The starting design is a nanobody that rests mainly on its CDR2 loop, set against strand and helix residues of a DUF306 domain-containing protein from Solitalea. The poses and binding effects described here may be plausible, but all are computed and none is measured.

Target: MKSKILFTAFLISIVWSGCNTVKTSGLITPENISALVGHRWNLSQLISNGNVIDIGKENIPFMEFTKENKVSGSLGCNNITGGYKFEEGKLKLSPMATTQKICPDMKVEDAFSKALGETTDFKMNEGKLQLFKGKDLLASFSK

Starting nanobody: EVQLVESGGGLVQAGGSLRLSCVASGIDFSSSKMAWYRQPPGNERDWVATIHYNVLGYADSVKGRFTVSRDNAKNTLYLQMNSLEPEDTATYYCWDATNDIWGQGTLVTVSS

Predicted complex (target, then binder):
Amino acid sequence: MKSKILFTAFLISIVWSGCNTVKTSGLITPENISALVGHRWNLSQLISNGNVIDIGKENIPFMEFTKENKVSGSLGCNNITGGYKFEEGKLKLSPMATTQKICPDMKVEDAFSKALGETTDFKMNEGKLQLFKGKDLLASFSK
Amino acid sequence: EVQLVESGGGLVQAGGSLRLSCVASGIDFSSSKMAWYRQPPGNERDWVATIHYNVLGYADSVKGRFTVSRDNAKNTLYLQMNSLEPEDTATYYCWDATNDIWGQGTLVTVSS
């Protein structure tokens, strides 16, 4: 009557192994930049120090990219502007200029600033813009 | 335990340049939101510049003339001040906004 459940469940784990296939395509390159530019990319997920940050429903952070190698957006409280370029085939942000407002809650803005500073890779996956530090997801954006 | 020490102030003629330094100890410098403020004689302390990772901010009065930067290996915040004007005369302070710690300040005097 006991313990029937239990050891055959590892078959489910094997199915999940197939989902771990790493795709090497998805990096944003000069050849696929058109998928990035001309859209407002709204922050939909933000991870800081291994924790999911509550973005809230108002003042949603976002980024916009132009064909003229410019980036603009909002960190939640303050607006940002800057540029982007490609180095060794990878998208890199220039230092970003910010306005200087003080808002009651700066937590989302500070976590997003950290994510921007720590990003090593920009990827496009399933129509989402994603920021990575190596293999670790830092932020995800949707149109 | 946390300490910020500014240096590099002095007397300079209008049109000149100075570089201020702020050496931090006892903090996780690379993750800290750092700023420069200045207090003109007889006036309130005014924001000058902020740096947090690669996100920078400047007061309108210093844009294009001042550059904030940091060297994380040396735990040092910098303010490069070019094209100085007499109105830039002030005591300059570094501020660790993350830990809410101020330095002692360094005096900059710009003569006409």
């Amino acid at each position: 009557m006991k313990s029937k459940i239990l050891f055959t469940a590892f078959l489910i784990s094997i199915v999940w192994s197939g989902c771990n296939t790493v795709k090497t395509s998805g990096l944003i390159t000069p050849e696929n930049i058109s998928a990035l530019v001309g859209h407002r990319w709204n922050l939909s997920q933000l991870i800081s120090n291994g924790n999911v940050i509550d973005i809230g429903k108002e003042n949603i952070p976002f980024m916009e990219f132009t064909k003229e190698n410019k980036v603009s957006g909002s960190l939640g409280c303050n607006n940002i502007t800057g540029g982007y370029k490609f180095e060794e085939g990878k998208l890199k942000l220039s230092p970003m200029a910010t306005t200087q407002k003080i808002c009651p809650d700066m937590k989302v803005e500070d976590a997003f600033s950290k994510a921007l500073g720590e990003t090593t890779d920009f990827k496009m996956n399933e129509g989402k813009l994603q920021l990575f530090k190596g293999k670790d997801l830092l932020a995800s954006f949707s149109k | 335990e946390v300490q910020l020490v500014e240096s590099g102030g002095g007397l300079v003629q209008a049109g000149g340049s100075l570089r201020l330094s702020c050496v931090a100890s006892g903090i996780d410098f690379s993750s800290s939101k750092m700023a420069w403020y200045r207090q003109p004689p007889g006036n309130e302390r005014d924001w000058v510049a902020t740096i947090h990772y690669n996100v920078l901010g400047y007061a309108d009065s210093v844009k294009g003339r001042f550059t904030v930067s940091r060297d994380n290996a040396k735990n040092t915040l910098y303010l490069q001040m070019n094209s100085l004007e007499p109105e830039d005369t002030a005591t300059y302070y570094c501020w660790d906004a993350t830990n809410d710690i101020w330095g002692q300040g360094t005096l900059v005097t710009v003569s006409s």

Numbering runs sequentially along each chain and follows no antibody scheme. In CDR2, the binder's Asn54 and Leu56 form backbone hydrogen bonds with target Met96, and Leu56 also bonds to target Thr98 and lies against Pro95. Binder His52 meets target Asp110, Tyr53 covers Lys114 and Gly117, and Val55 touches Thr98 and Ser113. Outside this loop, binder Lys33 forms a salt bridge with target Asp110, and framework Trp47 leans on target Gln100.

Each step makes swaps in the binder and is compared with the parent, the best design so far. The first, Thr98Phe in CDR3, comes out ahead in the prediction. The threonine has no lasting contact, whereas the ring rests against target Asp110, so the extra reach probably helps. This variant becomes the parent.

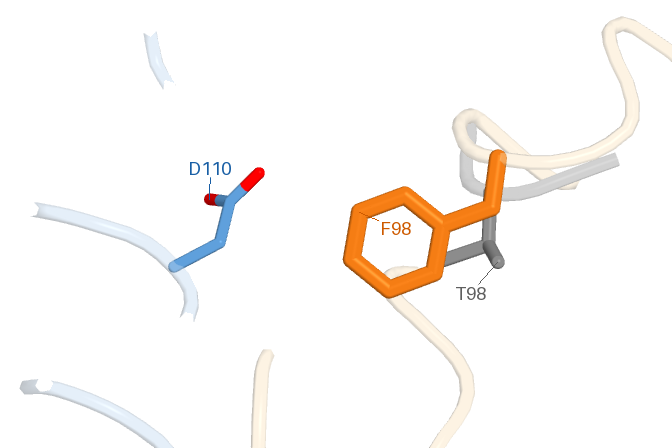
Thr98Phe beside target Asp110, with the old side chain in gray, the new one in orange and the target in blue. The close-ups each come from a single predicted structure, whose polar contacts are dashed; the discussion ignores those that don't recur across predictions.

With Thr50Ser, Asn54Ser and Leu56Arg in CDR2, predicted binding is much weaker. In the parent, Thr50 only grazes target Gln100, while Asn54 and Leu56 supply the backbone bonds. The variant has no reliable pose, so we cannot single out a cause, and the parent stays.

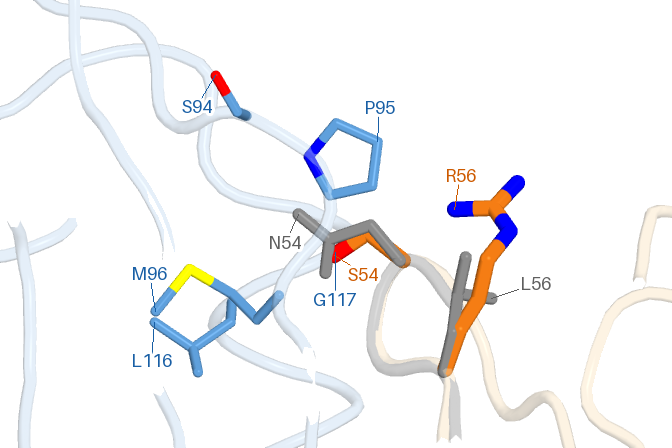
Leu56Arg and Asn54Ser near target Pro95, Met96 and Leu116.

The pair His52Phe and Val55Leu is predicted to stabilize the complex. Phenylalanine keeps the histidine's contacts with target Asp110 and Ser113. Leucine keeps the valine's and also reaches the nonpolar target Met96. Either swap could supply the gain, and both are carried forward.

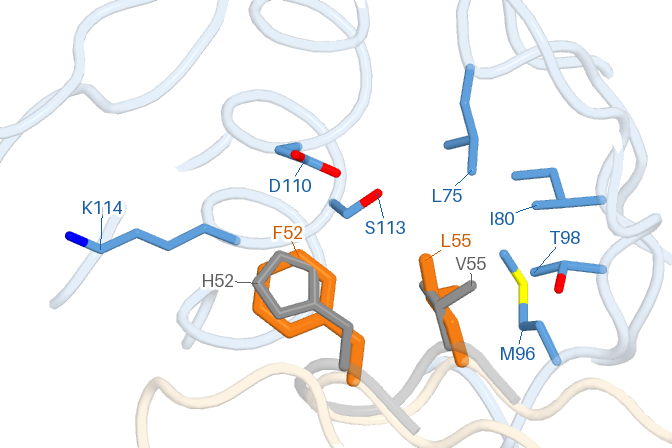
Val55Leu and His52Phe among target Met96, Thr98, Asp110 and Ser113.

Next come Lys33Trp, Tyr53Gln and Leu56Ile, together computed to be very unfavorable. They remove the charge that pairs with target Asp110, replace a tyrosine that by now also hydrogen-bonds to target Glu118, and alter a residue that bonds to the target's backbone. No dependable pose emerges, and all three are dropped.

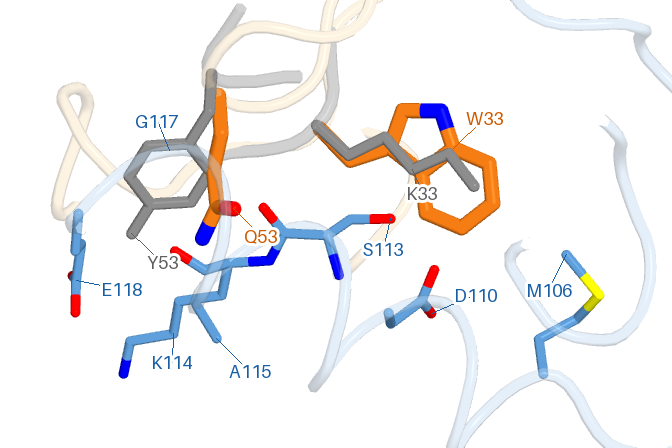
Lys33Trp and Tyr53Gln, laid onto the parent's pose, near target Asp110, Lys114 and Glu118.

When Ser32Ala in CDR1 joins Ala97Ile and Asp100Lys in CDR3, the modelled interaction gets stronger. None of these positions touches the target consistently, before or after, so the contacts do not explain the gain. All three enter the parent.

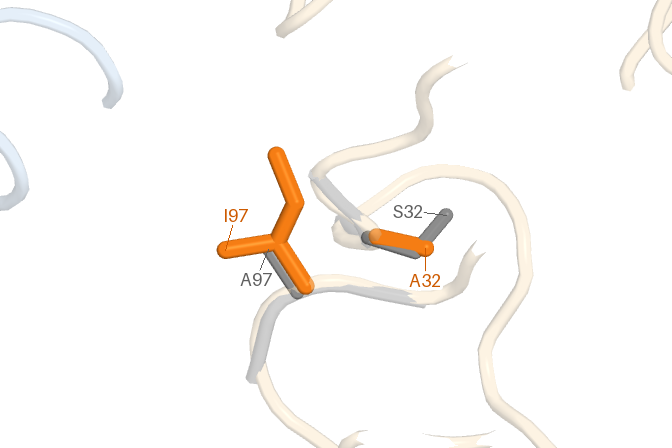
Ser32Ala and Ala97Ile, with no target residue near enough to draw.

Phe52His with Leu55Phe comes out behind in the prediction. Histidine trades the packing on target Asp110 and Ser113 for a hydrogen bond to Ser113. Phe55 extends to target Leu75, Ile80 and Leu116, and binder Leu56 gains a backbone bond to target Thr98. More contacts evidently do not guarantee a better design, and the parent is retained.

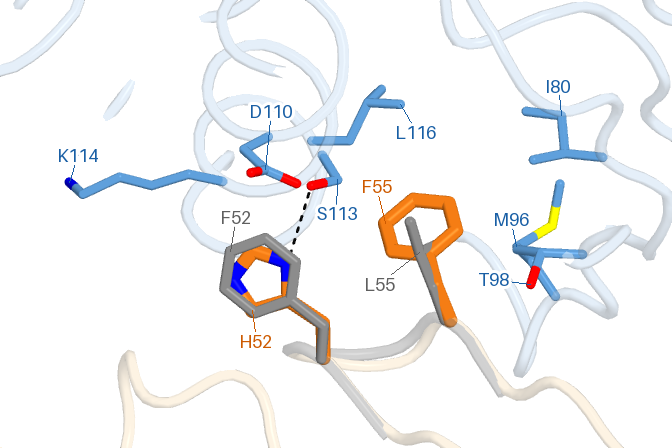
Leu55Phe and Phe52His among target Ile80, Met96, Asp110, Ser113 and Leu116.

Phe52Lys, Tyr53Trp and Leu56Ile are predicted to destabilize the complex greatly and are discarded. Both aromatic residues lying on the target's helix change at once, as does the backbone-bonding Leu56. With no trustworthy pose, their effects cannot be separated.

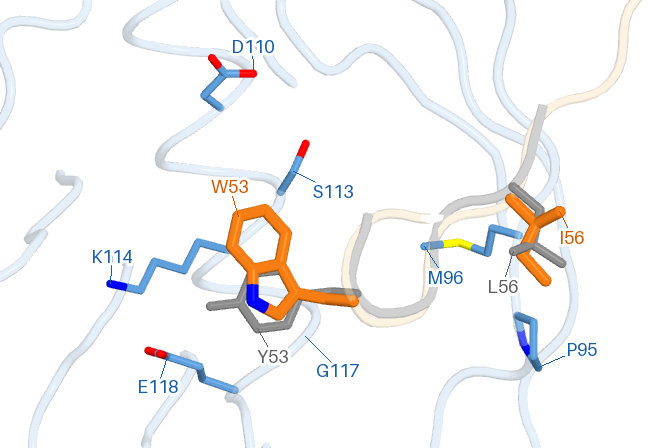
Tyr53Trp and Leu56Ile near target Pro95, Met96, Lys114 and Gly117.

The combination of Asn54Lys, Gly57Ala and Ile97Val leaves predicted binding about the same. Lys54 keeps the bond to target Met96, as a backbone interaction allows, and adds contact with target Gly117. Binder position 57 still only brushes the target, and 97 stays out of contact. The parent stands.

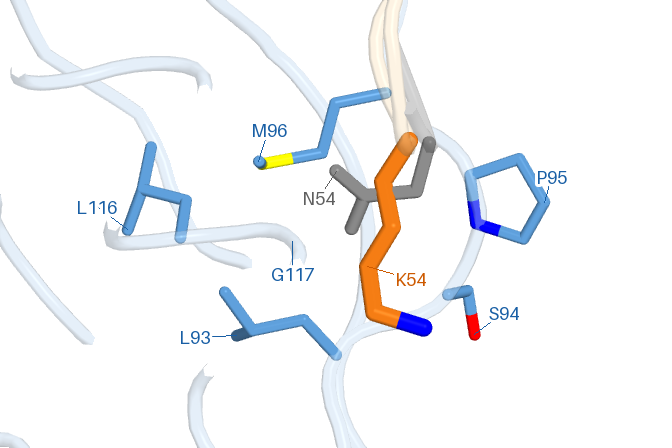
Asn54Lys near target Leu93, Met96, Leu116 and Gly117.

For Asn54Met, Leu55Asn and Phe98His, the computed result is essentially a tie. Met54 adds packing on target Leu93, Pro95, Met96, Leu116 and Gly117. Asn55 gives up target Met96 but hydrogen-bonds to Ser113, and His98 replaces packing on target Asp110 with a hydrogen bond. Nearby, binder Tyr53 shifts from target Glu118 toward Ser113, and Leu56 adds contacts with target Pro95 and Thr98. Gains and losses may cancel, and nothing is carried forward.

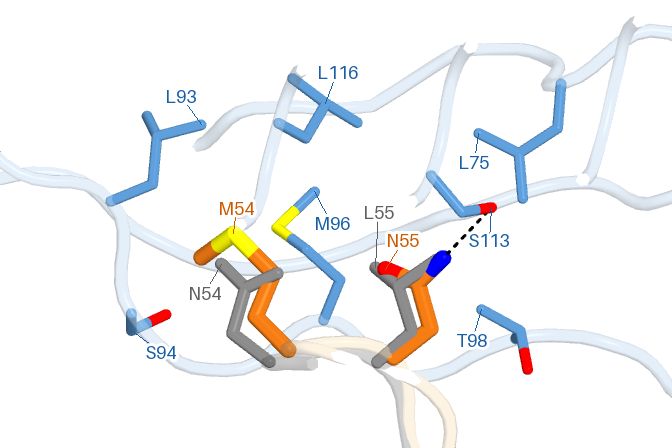
Asn54Met and Leu55Asn among target Leu93, Met96, Thr98, Ser113 and Leu116.

Asn54Ile on its own is computed to be favorable. Isoleucine preserves the backbone bond to target Met96 and nestles against Leu93, Leu116 and Gly117, a largely nonpolar patch that plausibly suits it better than an amide. Binder Tyr53 loses its contact and hydrogen bond with target Glu118, which therefore seem dispensable. This is the new parent.

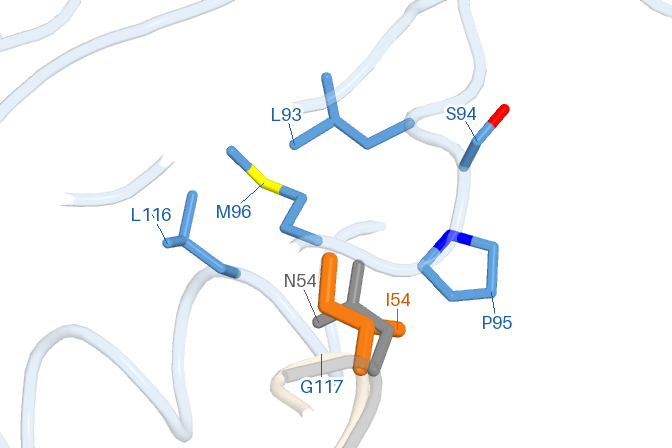
Asn54Ile beside target Leu93, Met96, Leu116 and Gly117.

With Leu56Phe, the modelled interaction hardly changes. The backbone bonds to target Met96 and Thr98 persist, and the ring adds contact with target Pro95, Met96 and Ala97. The main chain seems to matter more here than added packing, and the parent keeps leucine.

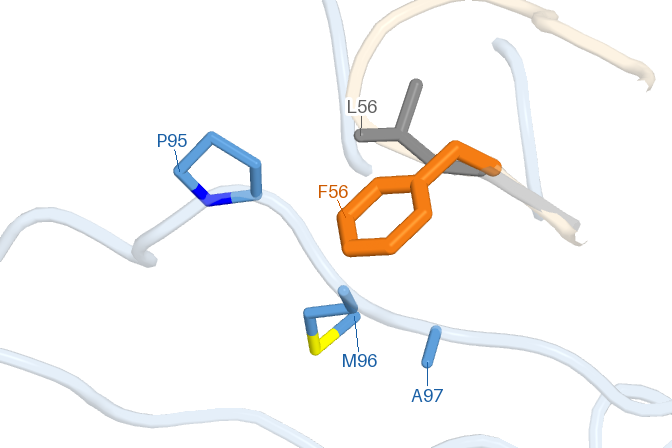
Leu56Phe against target Pro95, Met96 and Ala97.

Tyr53Arg, Leu55Phe and Leu56Ile come out far behind in the prediction. In the parent, these positions cover target Lys114 and Gly117, pack against Leu75 and Met96, and bond to the target's backbone. The variant cannot be placed with confidence and is set aside.

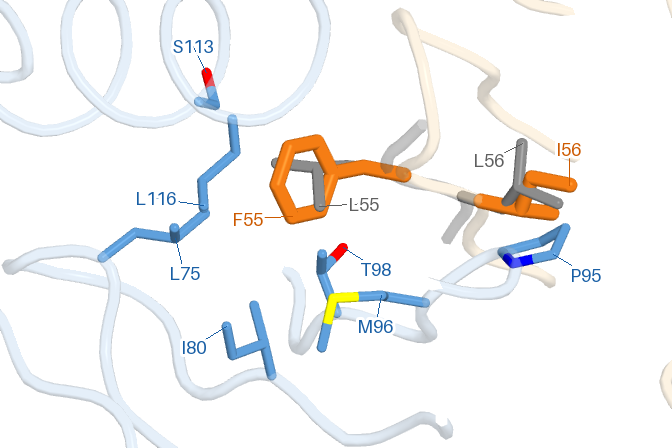
Leu55Phe and Leu56Ile near target Leu75, Ile80, Met96 and Thr98.

After Phe52Asn alone, predicted binding is weaker. The ring lies across target Asp110 and Ser113, whereas the smaller amide scarcely reaches Ser113. Broad coverage appears more useful here than polarity, so phenylalanine stays.

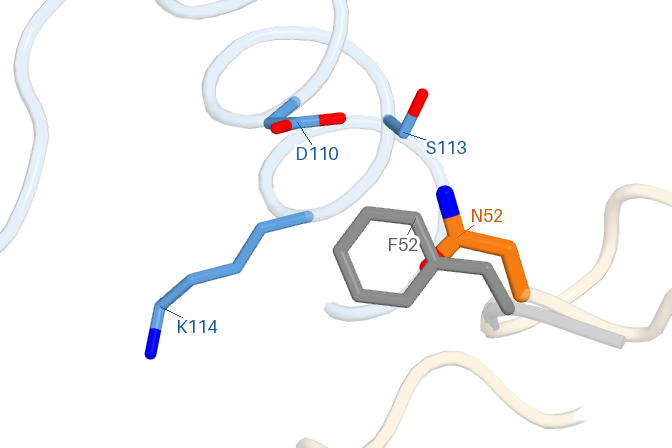
Phe52Asn near target Asp110, Ser113 and Lys114.

The single swap Tyr53Arg is predicted to destabilize the complex markedly. Arginine still covers target Lys114 and Gly117 and even forms a salt bridge with Glu118, but it brings its positive charge close to Lys114. Binder Leu55 also loses touch with target Leu75. Repulsion and the loss of the flat ring probably outweigh the new bridge, and tyrosine is kept.

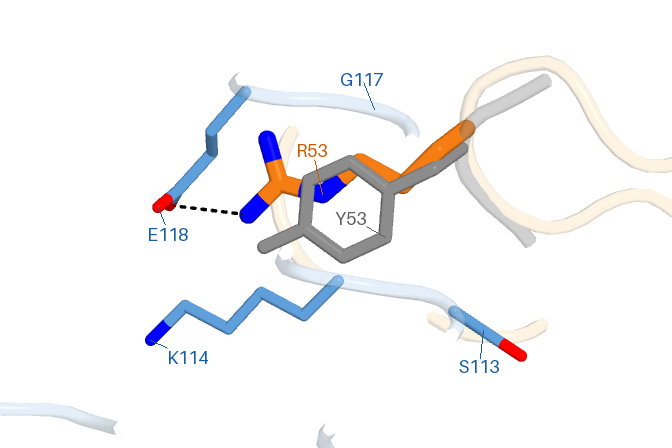
Tyr53Arg beside target Lys114, Gly117 and Glu118.

Pairing Tyr53Arg with Phe98Leu makes the modelled interaction far weaker. The rings that rest on target Lys114 and Asp110 are both gone, and no credible pose is found. Arginine alone is already costly, so we learn little about the leucine, and the parent is unchanged.

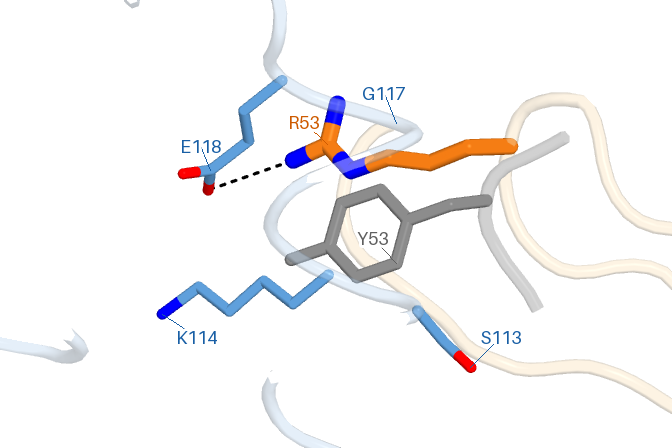
Tyr53Arg near target Ser113, Lys114, Gly117 and Glu118.

Phe52Pro, Leu56Val and Gly57Arg are computed to be highly unfavorable and are left behind. The pose is too uncertain to read. Proline removes the ring on target Asp110 and Ser113 and may constrain the loop, while the other two swaps might disturb the backbone pairing with target Met96 and Thr98.

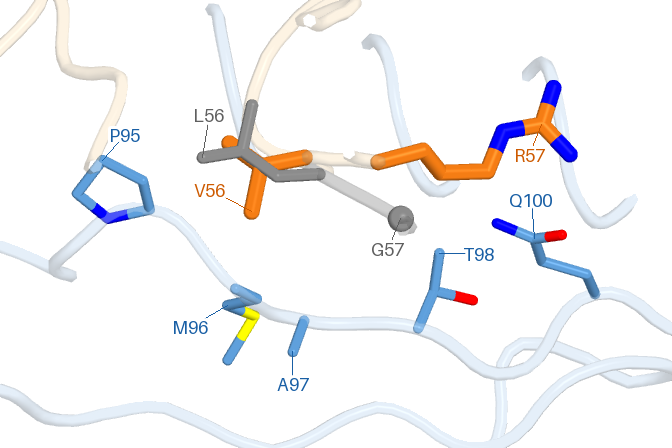
Leu56Val and Gly57Arg near target Met96, Thr98 and Gln100.

With Lys33Met, predicted binding is much weaker. Methionine is similar in length but uncharged, and it makes no steady contact with the target. The salt bridge to target Asp110 disappears, as does the packing of binder Phe98 on that residue, suggesting that the charge pair anchors this corner. Lysine stays.

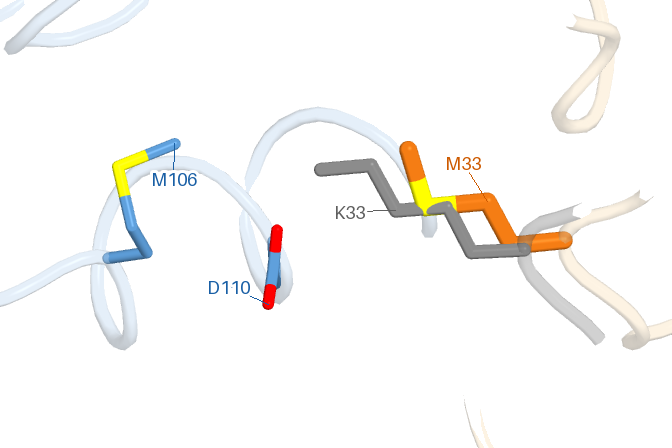
Lys33Met near target Met106 and Asp110.

The best design overall is thus the parent produced by Asn54Ile, which also carries Ser32Ala, His52Phe, Val55Leu, Ala97Ile, Thr98Phe and Asp100Lys. It comes out far ahead of the start in the prediction, with a confidently modelled interface.

Final nanobody: EVQLVESGGGLVQAGGSLRLSCVASGIDFSSAKMAWYRQPPGNERDWVATIFYILLGYADSVKGRFTVSRDNAKNTLYLQMNSLEPEDTATYYCWDIFNKIWGQGTLVTVSS

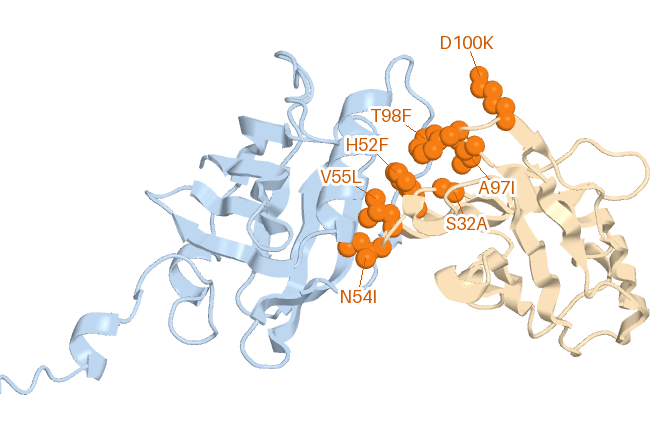
The whole final complex, with the target in pale blue, the binder in pale orange and the side chains that differ from the start as orange spheres.

Against this target, the predictions favor a positive charge at binder position 33 to pair with target Asp110, with phenylalanines at binder 52 and 98 packed against the same aspartate. They favor tyrosine at 53 over target Lys114 and Gly117, and isoleucine at 54 against target Leu93 and Leu116. Leucine at 55 suits the surface around target Leu75 and Met96, though it is never tested alone. The main chain at binder 54 and 56 should keep its hydrogen bonds to target Met96 and Thr98, with either leucine or phenylalanine at 56.

The predictions argue against removing the charge at 33, placing a small polar residue at 52, or putting arginine at 53 beside the target's lysine. Isoleucine, valine and arginine at 56 also call for caution: every variant carrying one lacks a reliable pose, although always in company with other swaps.